Interviewer: The target is an NTF2 domain-containing protein from Cyanophyceae.

Target sequence: MSITPTSSSGLLIDIDGIEEPTIAAYFSGLNSGEFAATAELFAQSGRLEPPFENPIEGREAIAKYLATEAKGMTFCPESGAMLLKDSELTQYHVQGKVKTNYFTINVSWLMQLNTDKEILLVEVKLLAALEELLKFSK

Starting minibinder: MTEKEKIKAVLDEWVEELGYDGIFEEVKEMLEEGVIFDAKYVLWMLSDIYLVLLEEAAEEGDEEAREKAKRVKKLVKKIEKALEEAERARQ

Co-folded model of the target and the binder:
């Protein structure tokens, strides 16, 4: 087996307009079920703001939340842009889809990284577009 | 069509095909399967989009929208109660 297997390329998330590896690692970690590793991408006091819950602060709480609520979902970031960069943080907007058990939901993420490339904030917002109709009989 | 209008059209179809009781049964099935997020998403569509649009139409004199809003409010309350029970059972 080659030392550099091609299967690793199937784990890469390509987000048009985003070249920051930490952002790709966030979504890749969610999709692979690596919730503890994903939480480690956050700063120690980092914050996740999910759509239906109060903000979740700190790596341990974030890991527990992701393991409970993100399990079984597929995260499909598609495009994004850097919104601003200053001496303390860089802010990105990412847009794409999340596939759940019943829906494919259009979602936007606001992501802030510190100068050490740790995640300070992920804010999740649901967009009003519905792409998959709930079936009348499953 | 705006994004909110697209969701309203889907929910109009759900009401026509399933009825309010049928929508509630679908939510109960989601909760029994442990997919709490999806049930919360249905609640969000009903309470934050559908009901809001129906109440706006009712304020403009649409009596059918007023009656639908009453039915949707009842459905929203039933879903909220079922979610509370499901979340309590998970803890």
């Amino acid at each position: 087996m080659s030392i550099t297997p091609t299967s690793s390329s199937g784990l890469l998330i390509d987000i048009d307009g985003i070249e920051e590896p930490t952002i790709a690692a966030y979504f890749s970690g969610l999709n692979s079920g690596e919730f503890a590793a994903t939480a480690e991408l956050f700063a120690q006091s980092g914050r996740l703001e999910p759509p239906f819950e109060n903000p979740i602060e700190g790596r341990e709480a974030i890991a527990k939340y992701l393991a409970t609520e993100a399990k079984g979902m597929t995260f499909c970031p598609e495009s994004g842009a850097m919104l601003l960069k200053d001496s303390e943080l860089t802010q990105y907007h990412v847009q794409g889809k999340v596939k759940t058990n019943y829906f494919t939901i259009n979602v936007s993420w606001l992501m802030q990284l510190n100068t050490d490339k740790e995640i300070l904030l992920v804010e999740v917002k649901l967009l009003a577009a519905l792409e998959e109709l709930l079936k009348f009989s499953k | 069509m705006t994004e909110k209008e697209k969701i309203k059209a889907v929910l109009d179809e759900w009401v026509e095909e399933l009825g309010y009781d049928g929508i509630f049964e679908e939510v109960k099935e989601m909760l029994e399967e442990g997919v709490i997020f999806d049930a919360k998403y249905v609640l969000w569509m009903l309470s934050d989009i559908y009901l809001v649009l129906l109440e706006e139409a009712a304020e403009e004199g649409d009596e059918e929208a007023r009656e639908k809003a009453k039915r949707v409010k009842k459905l929203v309350k039933k879903i909220e109660k079922a979610l509370e029970e499901a979340e309590r059972a998970r803890q």

Designer: All structures and binding changes here are computed predictions, not measurements.

Interviewer: The first mutant combines E17F, K40M and Y41M in the binder. What do the original residues touch?

Designer: Glu17 has no steady partner. On helix 3, Lys40 lies against the target's Phe52 and forms a salt bridge with its Glu53, while Tyr41 contacts the target's Phe52, Phe103, Ile105, Leu126 and Leu130. Predicted affinity falls sharply. Phe17 gains nothing, Met40 loses the salt bridge and Met41 loses Leu130, so the charge and the aromatic ring may both matter.

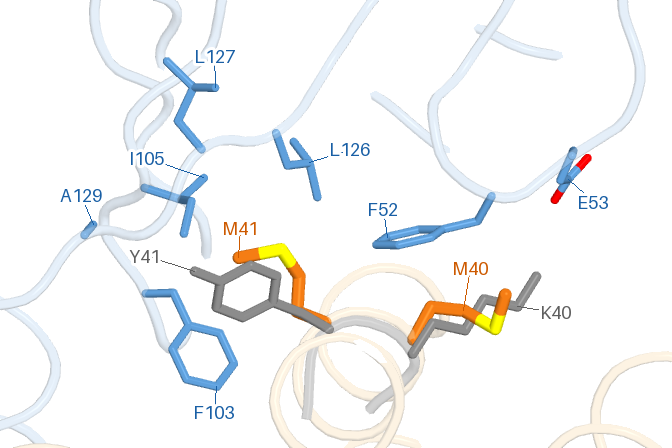
Y41M and K40M near the target's Phe52, Glu53, Phe103 and Ile105, with old side chains gray, new ones orange and target residues blue. These views use one predicted model apiece and draw its polar contacts as dashes; the text goes by what most predictions agree on, which may be fewer bonds.

Interviewer: What about D38N, also on helix 3?

Designer: Asp38 rests on the target's Tyr102 and Phe103 and hydrogen-bonds to its Thr100 and the backbone of Asn101 and Tyr102. Predicted binding is reduced. Asn38 bonds to Thr100 and Asn101 but loses those backbone bonds, probably because a neutral amide is a poorer partner for backbone NH groups than a carboxylate.

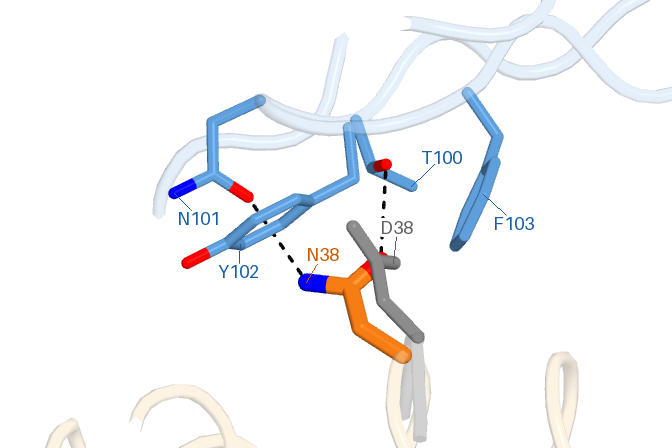
D38N beside target residues Thr100 through Phe103.

Interviewer: And E17D, on helix 1?

Designer: Glu17 makes no lasting contact, and predicted binding is essentially unchanged. Asp17 makes none either, so shortening the acid seems immaterial.

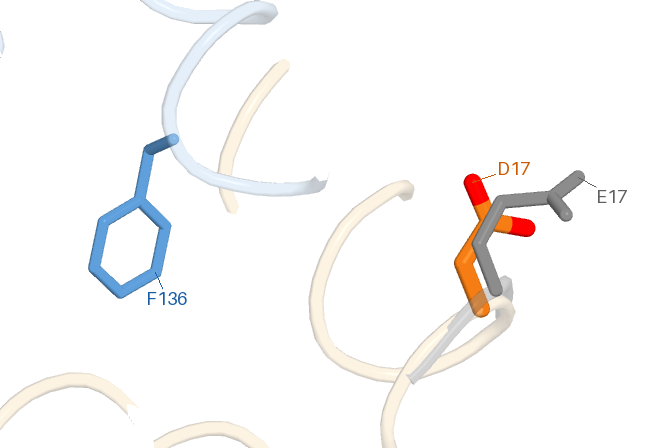
E17D near the target's Phe136.

Interviewer: How do E3D, L18F and D38A fare together?

Designer: On helix 1, Glu3 touches the target's Ala128 and Ala129, bonding to the Ala128 backbone, and Leu18 meets its Phe136. Asp38 holds the target's loop around Tyr102. This mutant is expected to be a much weaker binder. Phe18 keeps its contact, but Asp3 and Ala38 lose their hydrogen bonds, and the binder's Trp14 and Met30 leave the target's Phe103. Given D38N, I suspect Ala38 most.

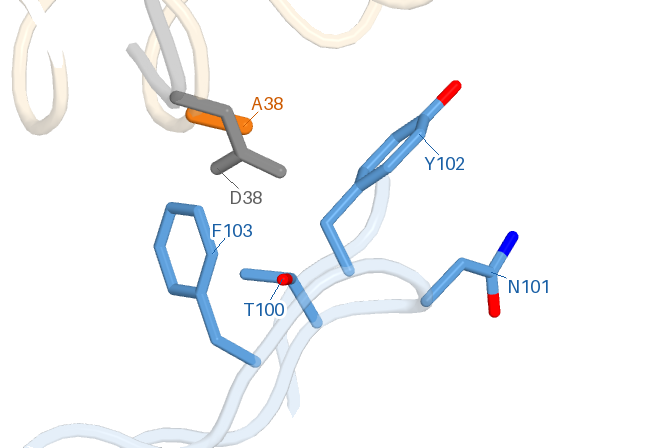
D38A beside target residues Thr100 through Phe103.

Interviewer: What happens with E17A, F37Q and K40L?

Designer: Glu17 is free, Lys40 pairs with the target's Glu53, and Phe37, on helix 3, nestles among the target's Pro51, Phe52, Met73, Thr100 and Ile105. The combination is expected to hurt badly. No reliable binding arrangement emerges, so I can only infer that a polar residue in that greasy patch, together with the missing charge, is too costly.

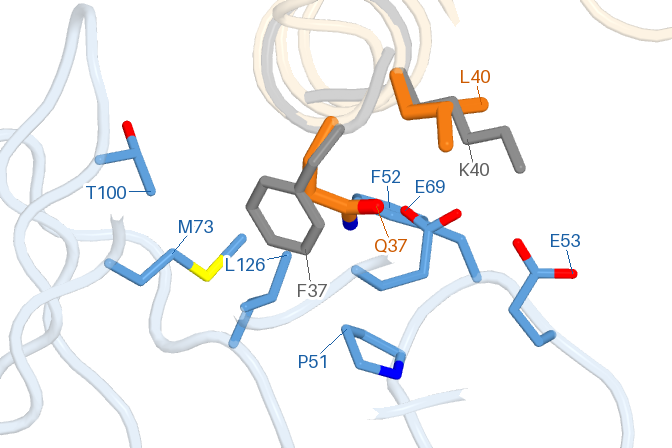
F37Q and K40L laid onto the earlier design's pose, near the target's Pro51, Phe52, Glu53 and Met73.

Interviewer: What does E3S do?

Designer: Glu3 contacts the target's Ala128 and Ala129, with a hydrogen bond to the Ala128 backbone. Predicted affinity holds about level. Ser3 makes the same contacts, suggesting that the long acidic side chain is dispensable.

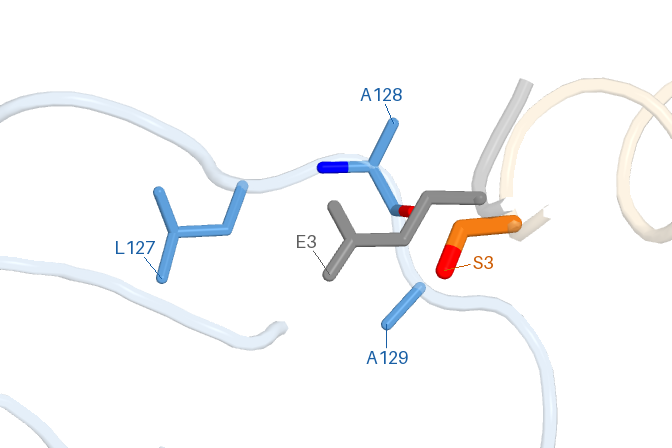
E3S beside the target's Leu127, Ala128 and Ala129.

Interviewer: And V35F?

Designer: Val35, in the loop before helix 3, leans on the target's Asn101 and Tyr102. Predicted affinity rises, making this the running best. Phe35 has the same partners, and its ring probably covers them more fully, although the binder's Asp38 loses its bond to the Tyr102 backbone.

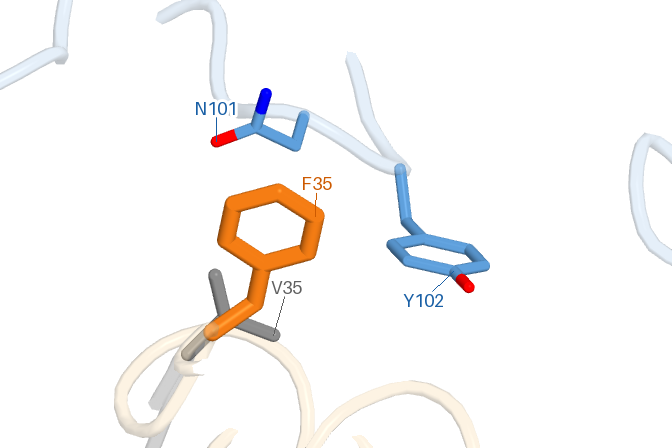
V35F beside the target's Asn101 and Tyr102.

Interviewer: Keeping Phe35, what comes of E13M, E33Y and F37M?

Designer: Glu13, on helix 1, has no regular partner. Glu33, on helix 2, hydrogen-bonds to the target's Tyr102, and Phe37 contacts its Pro51, Phe52, Met73 and Thr100. The mutant is far inferior by the score. Met13 reaches the target's Leu134, but Tyr33 disengages and Met37 keeps only Phe52 and Met73. Either loss could be responsible.

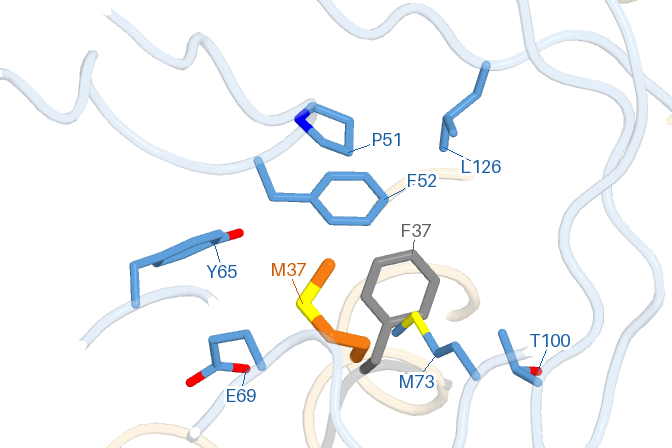
F37M among the target's Pro51, Phe52, Met73 and Thr100.

Interviewer: How about E29D, on helix 2?

Designer: Glu29 only grazes the target's Tyr102. Predicted binding stays about the same. Asp29 gives up that contact, which apparently contributes little.

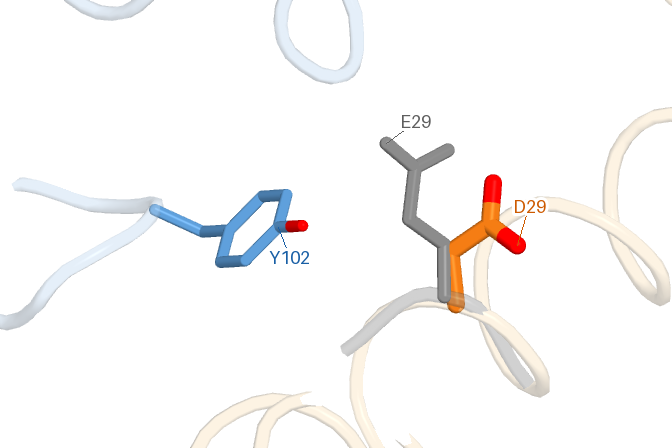
E29D near the target's Tyr102.

Interviewer: Now take L18K, E29K and M45L.

Designer: In the running best, Leu18 has no steady contact, Glu29 brushes the target's Tyr102, and Met45, on helix 3, just reaches its Leu133. Predicted binding is improved, and all three substitutions carry forward. The lysines make little or no contact, while Leu45 settles against the target's Leu133 and Phe136. The binder's Trp44 and Ile49 take over the target's Ala128 from Glu3 and Ile7, and Asp38 regains its bond to the Tyr102 backbone. Branched leucine may fit this nonpolar surface better, but its effect cannot be separated from the added positive charge.

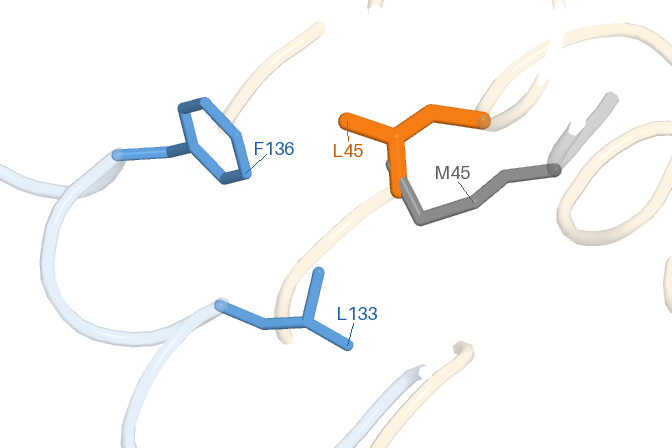
M45L beside the target's Leu133 and Phe136.

Interviewer: What does D38Y do to that design?

Designer: Asp38 bonds to the target's Thr100 and Tyr102 backbone. Predicted affinity falls steeply. Tyr38 still touches the target's Tyr102 and Phe103, but both bonds vanish, and the binder's Phe37, Leu45 and Ile49 shed contacts. A bulky ring seems unable to replace the compact acceptor.

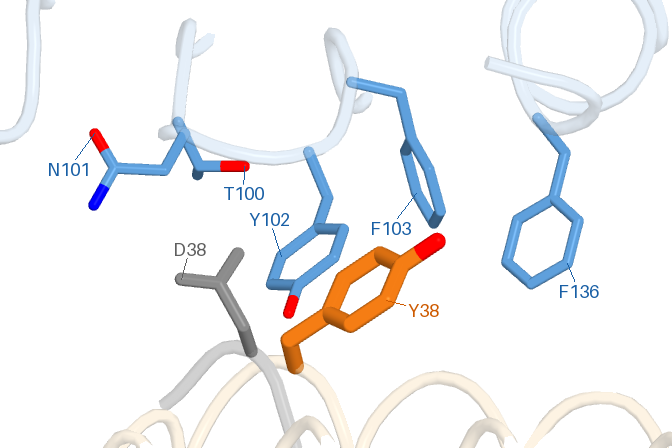
D38Y beside target residues Thr100 through Phe103.

Interviewer: And E17I, K18L and K40D together?

Designer: Glu17 skims the target's Phe136, Ser137 and Lys138, Lys18 is free, and Lys40 pairs with the target's Glu53. Predicted binding is greatly reduced. The complex is too uncertain to read contacts from, but Asp40 would put an acid beside Glu53, plausibly turning attraction into repulsion.

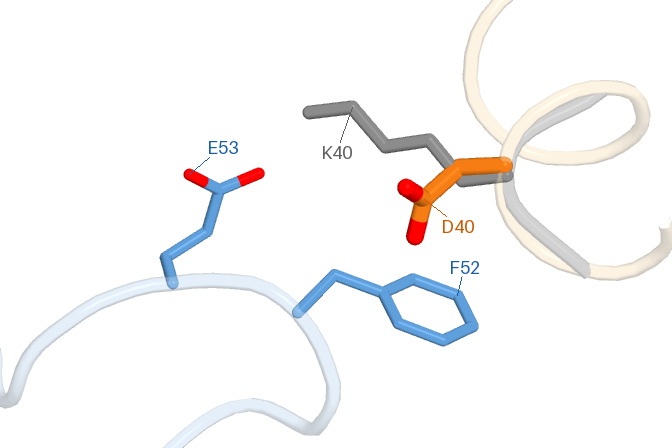
K40D laid onto the earlier design's pose, near the target's Phe52 and Glu53.

Interviewer: What about V10A, on helix 1?

Designer: Val10 sits against the target's Leu133. The substitution is expected to help, and it joins the running best. Ala10 keeps that contact, and the binder's Trp14 gains a backbone hydrogen bond with the target's Ser137. Perhaps the smaller side chain lets helix 1 settle more favorably against the target's C-terminal helix.

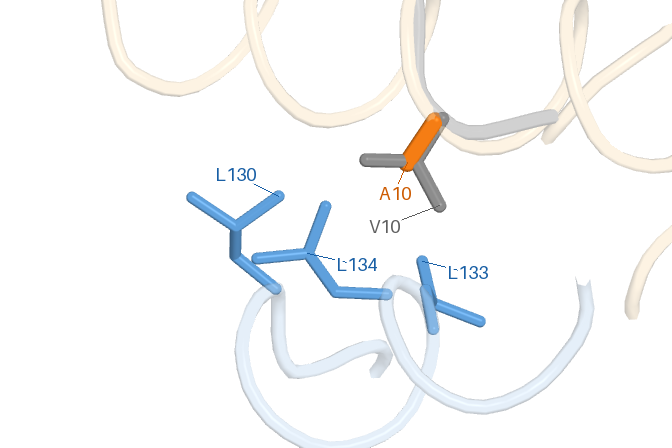
V10A beside the target's Leu130, Leu133 and Leu134.

Interviewer: From there, how do A10V, K18L and F35Q compare?

Designer: Ala10 touches the target's Leu133, Lys18 grazes its Phe136, and Phe35 covers its Asn101 and Tyr102. This is expected to be a weaker binder. Val10 adds the target's Leu130 and Leu134, Leu18 engages Phe136, and Gln35 keeps both partners, yet the binder's Trp14 loses its bond to Ser137. That loss or the missing ring may outweigh the extra contacts.

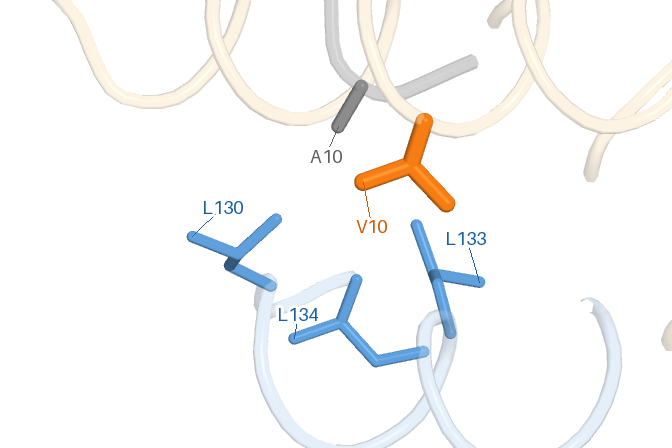
A10V beside the target's Leu130, Leu133 and Leu134.

Interviewer: And K40I on its own?

Designer: Lys40 lies on the target's Phe52 and pairs with its Glu53. Predicted affinity falls. Ile40 keeps Phe52 but cannot form the salt bridge, and the bond between the binder's Trp14 and the target's Ser137 also goes. Nonpolar contact alone appears insufficient at position 40.

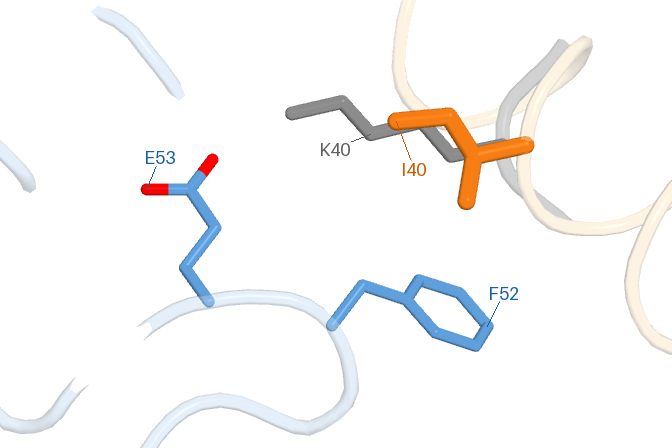
K40I beside the target's Phe52 and Glu53.

Interviewer: What about E3D, K18R and K40R?

Designer: Glu3 and Lys18 lightly touch the target's Leu130 and Phe136, respectively, and Lys40 contacts its Phe52 and Glu53. The mutant is inferior by the score. Arg40 preserves both contacts, salt bridge included, and Arg18 bonds to the Phe136 backbone. Asp3 detaches, and the binder's Trp14 again loses its Ser137 bond, but the contacts identify no clear culprit.

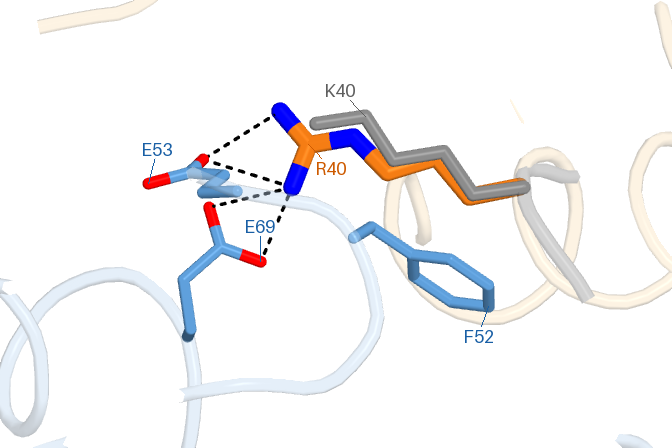
K40R near the target's Phe52, Glu53 and Glu69.

Interviewer: How do L11I, W14F and I49E fare?

Designer: On helix 1, Leu11 meets the target's Leu133, while Trp14 lies on its Phe136 and bonds to its Ser137. Ile49, on helix 3, touches the target's Ala128. Together the substitutions are expected to hurt. Ile11 scarcely reaches Leu133, Phe14 trades both partners for Leu133, and Glu49 loses contact. Thinner nonpolar packing is a likely cause, though no one substitution can be blamed.

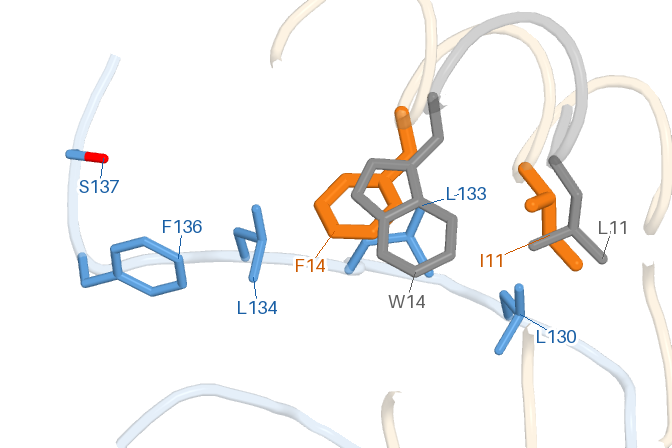
W14F and L11I near the target's Leu133, Phe136 and Ser137.

Interviewer: And R90L, on helix 4?

Designer: Arg90 forms a salt bridge with the target's Glu69. Predicted binding is roughly unchanged. Leu90 makes no steady contact, so that bridge, perhaps exposed to water, seems to add little.

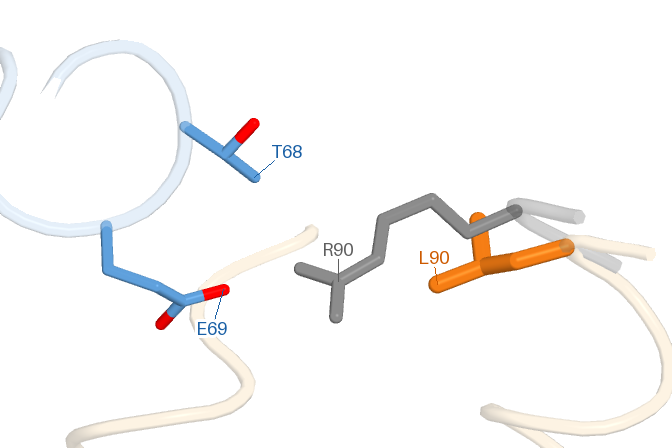
R90L near the target's Thr68 and Glu69.

Interviewer: Which design comes out best overall?

Designer: The one carrying V10A, L18K, E29K, V35F and M45L. It is expected to be a much stronger binder than the start, and its interface is predicted with confidence.

Final sequence: MTEKEKIKAALDEWVEEKGYDGIFEEVKKMLEEGFIFDAKYVLWLLSDIYLVLLEEAAEEGDEEAREKAKRVKKLVKKIEKALEEAERARQ

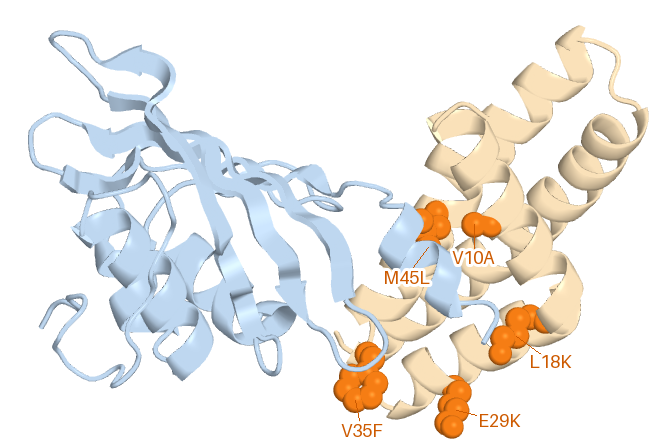
The final complex, with the target pale blue, the binder pale orange and side chains that differ from the start as orange spheres.

Interviewer: What does this target want from a binder?

Designer: The predictions favor a largely nonpolar helix 3 with well-placed charges. The binder's Phe37, Tyr41 and Trp44 surround the target's Phe52, while Leu45 and Ile49 reach its Leu133, Phe136 and Ala128. Position 38 favors aspartate for hydrogen bonds to the target's Thr100 and Tyr102 backbone, and position 40 favors a positive side chain, lysine on present evidence, opposite the target's Glu53.

Around that core, they favor an aromatic ring at binder position 35 against the target's Tyr102, and a small residue at position 10 against its Leu133. The binder's Leu11, Trp14 and Glu33 look worth keeping, though, like Phe37, Tyr41 and Ile49, they change only in combinations. Binder positions 3, 17, 29 and 90 tolerate the single substitutions tried. The predictions argue against replacing Asp38, removing or reversing the charge at 40, and giving up the aromatic rings on helix 3.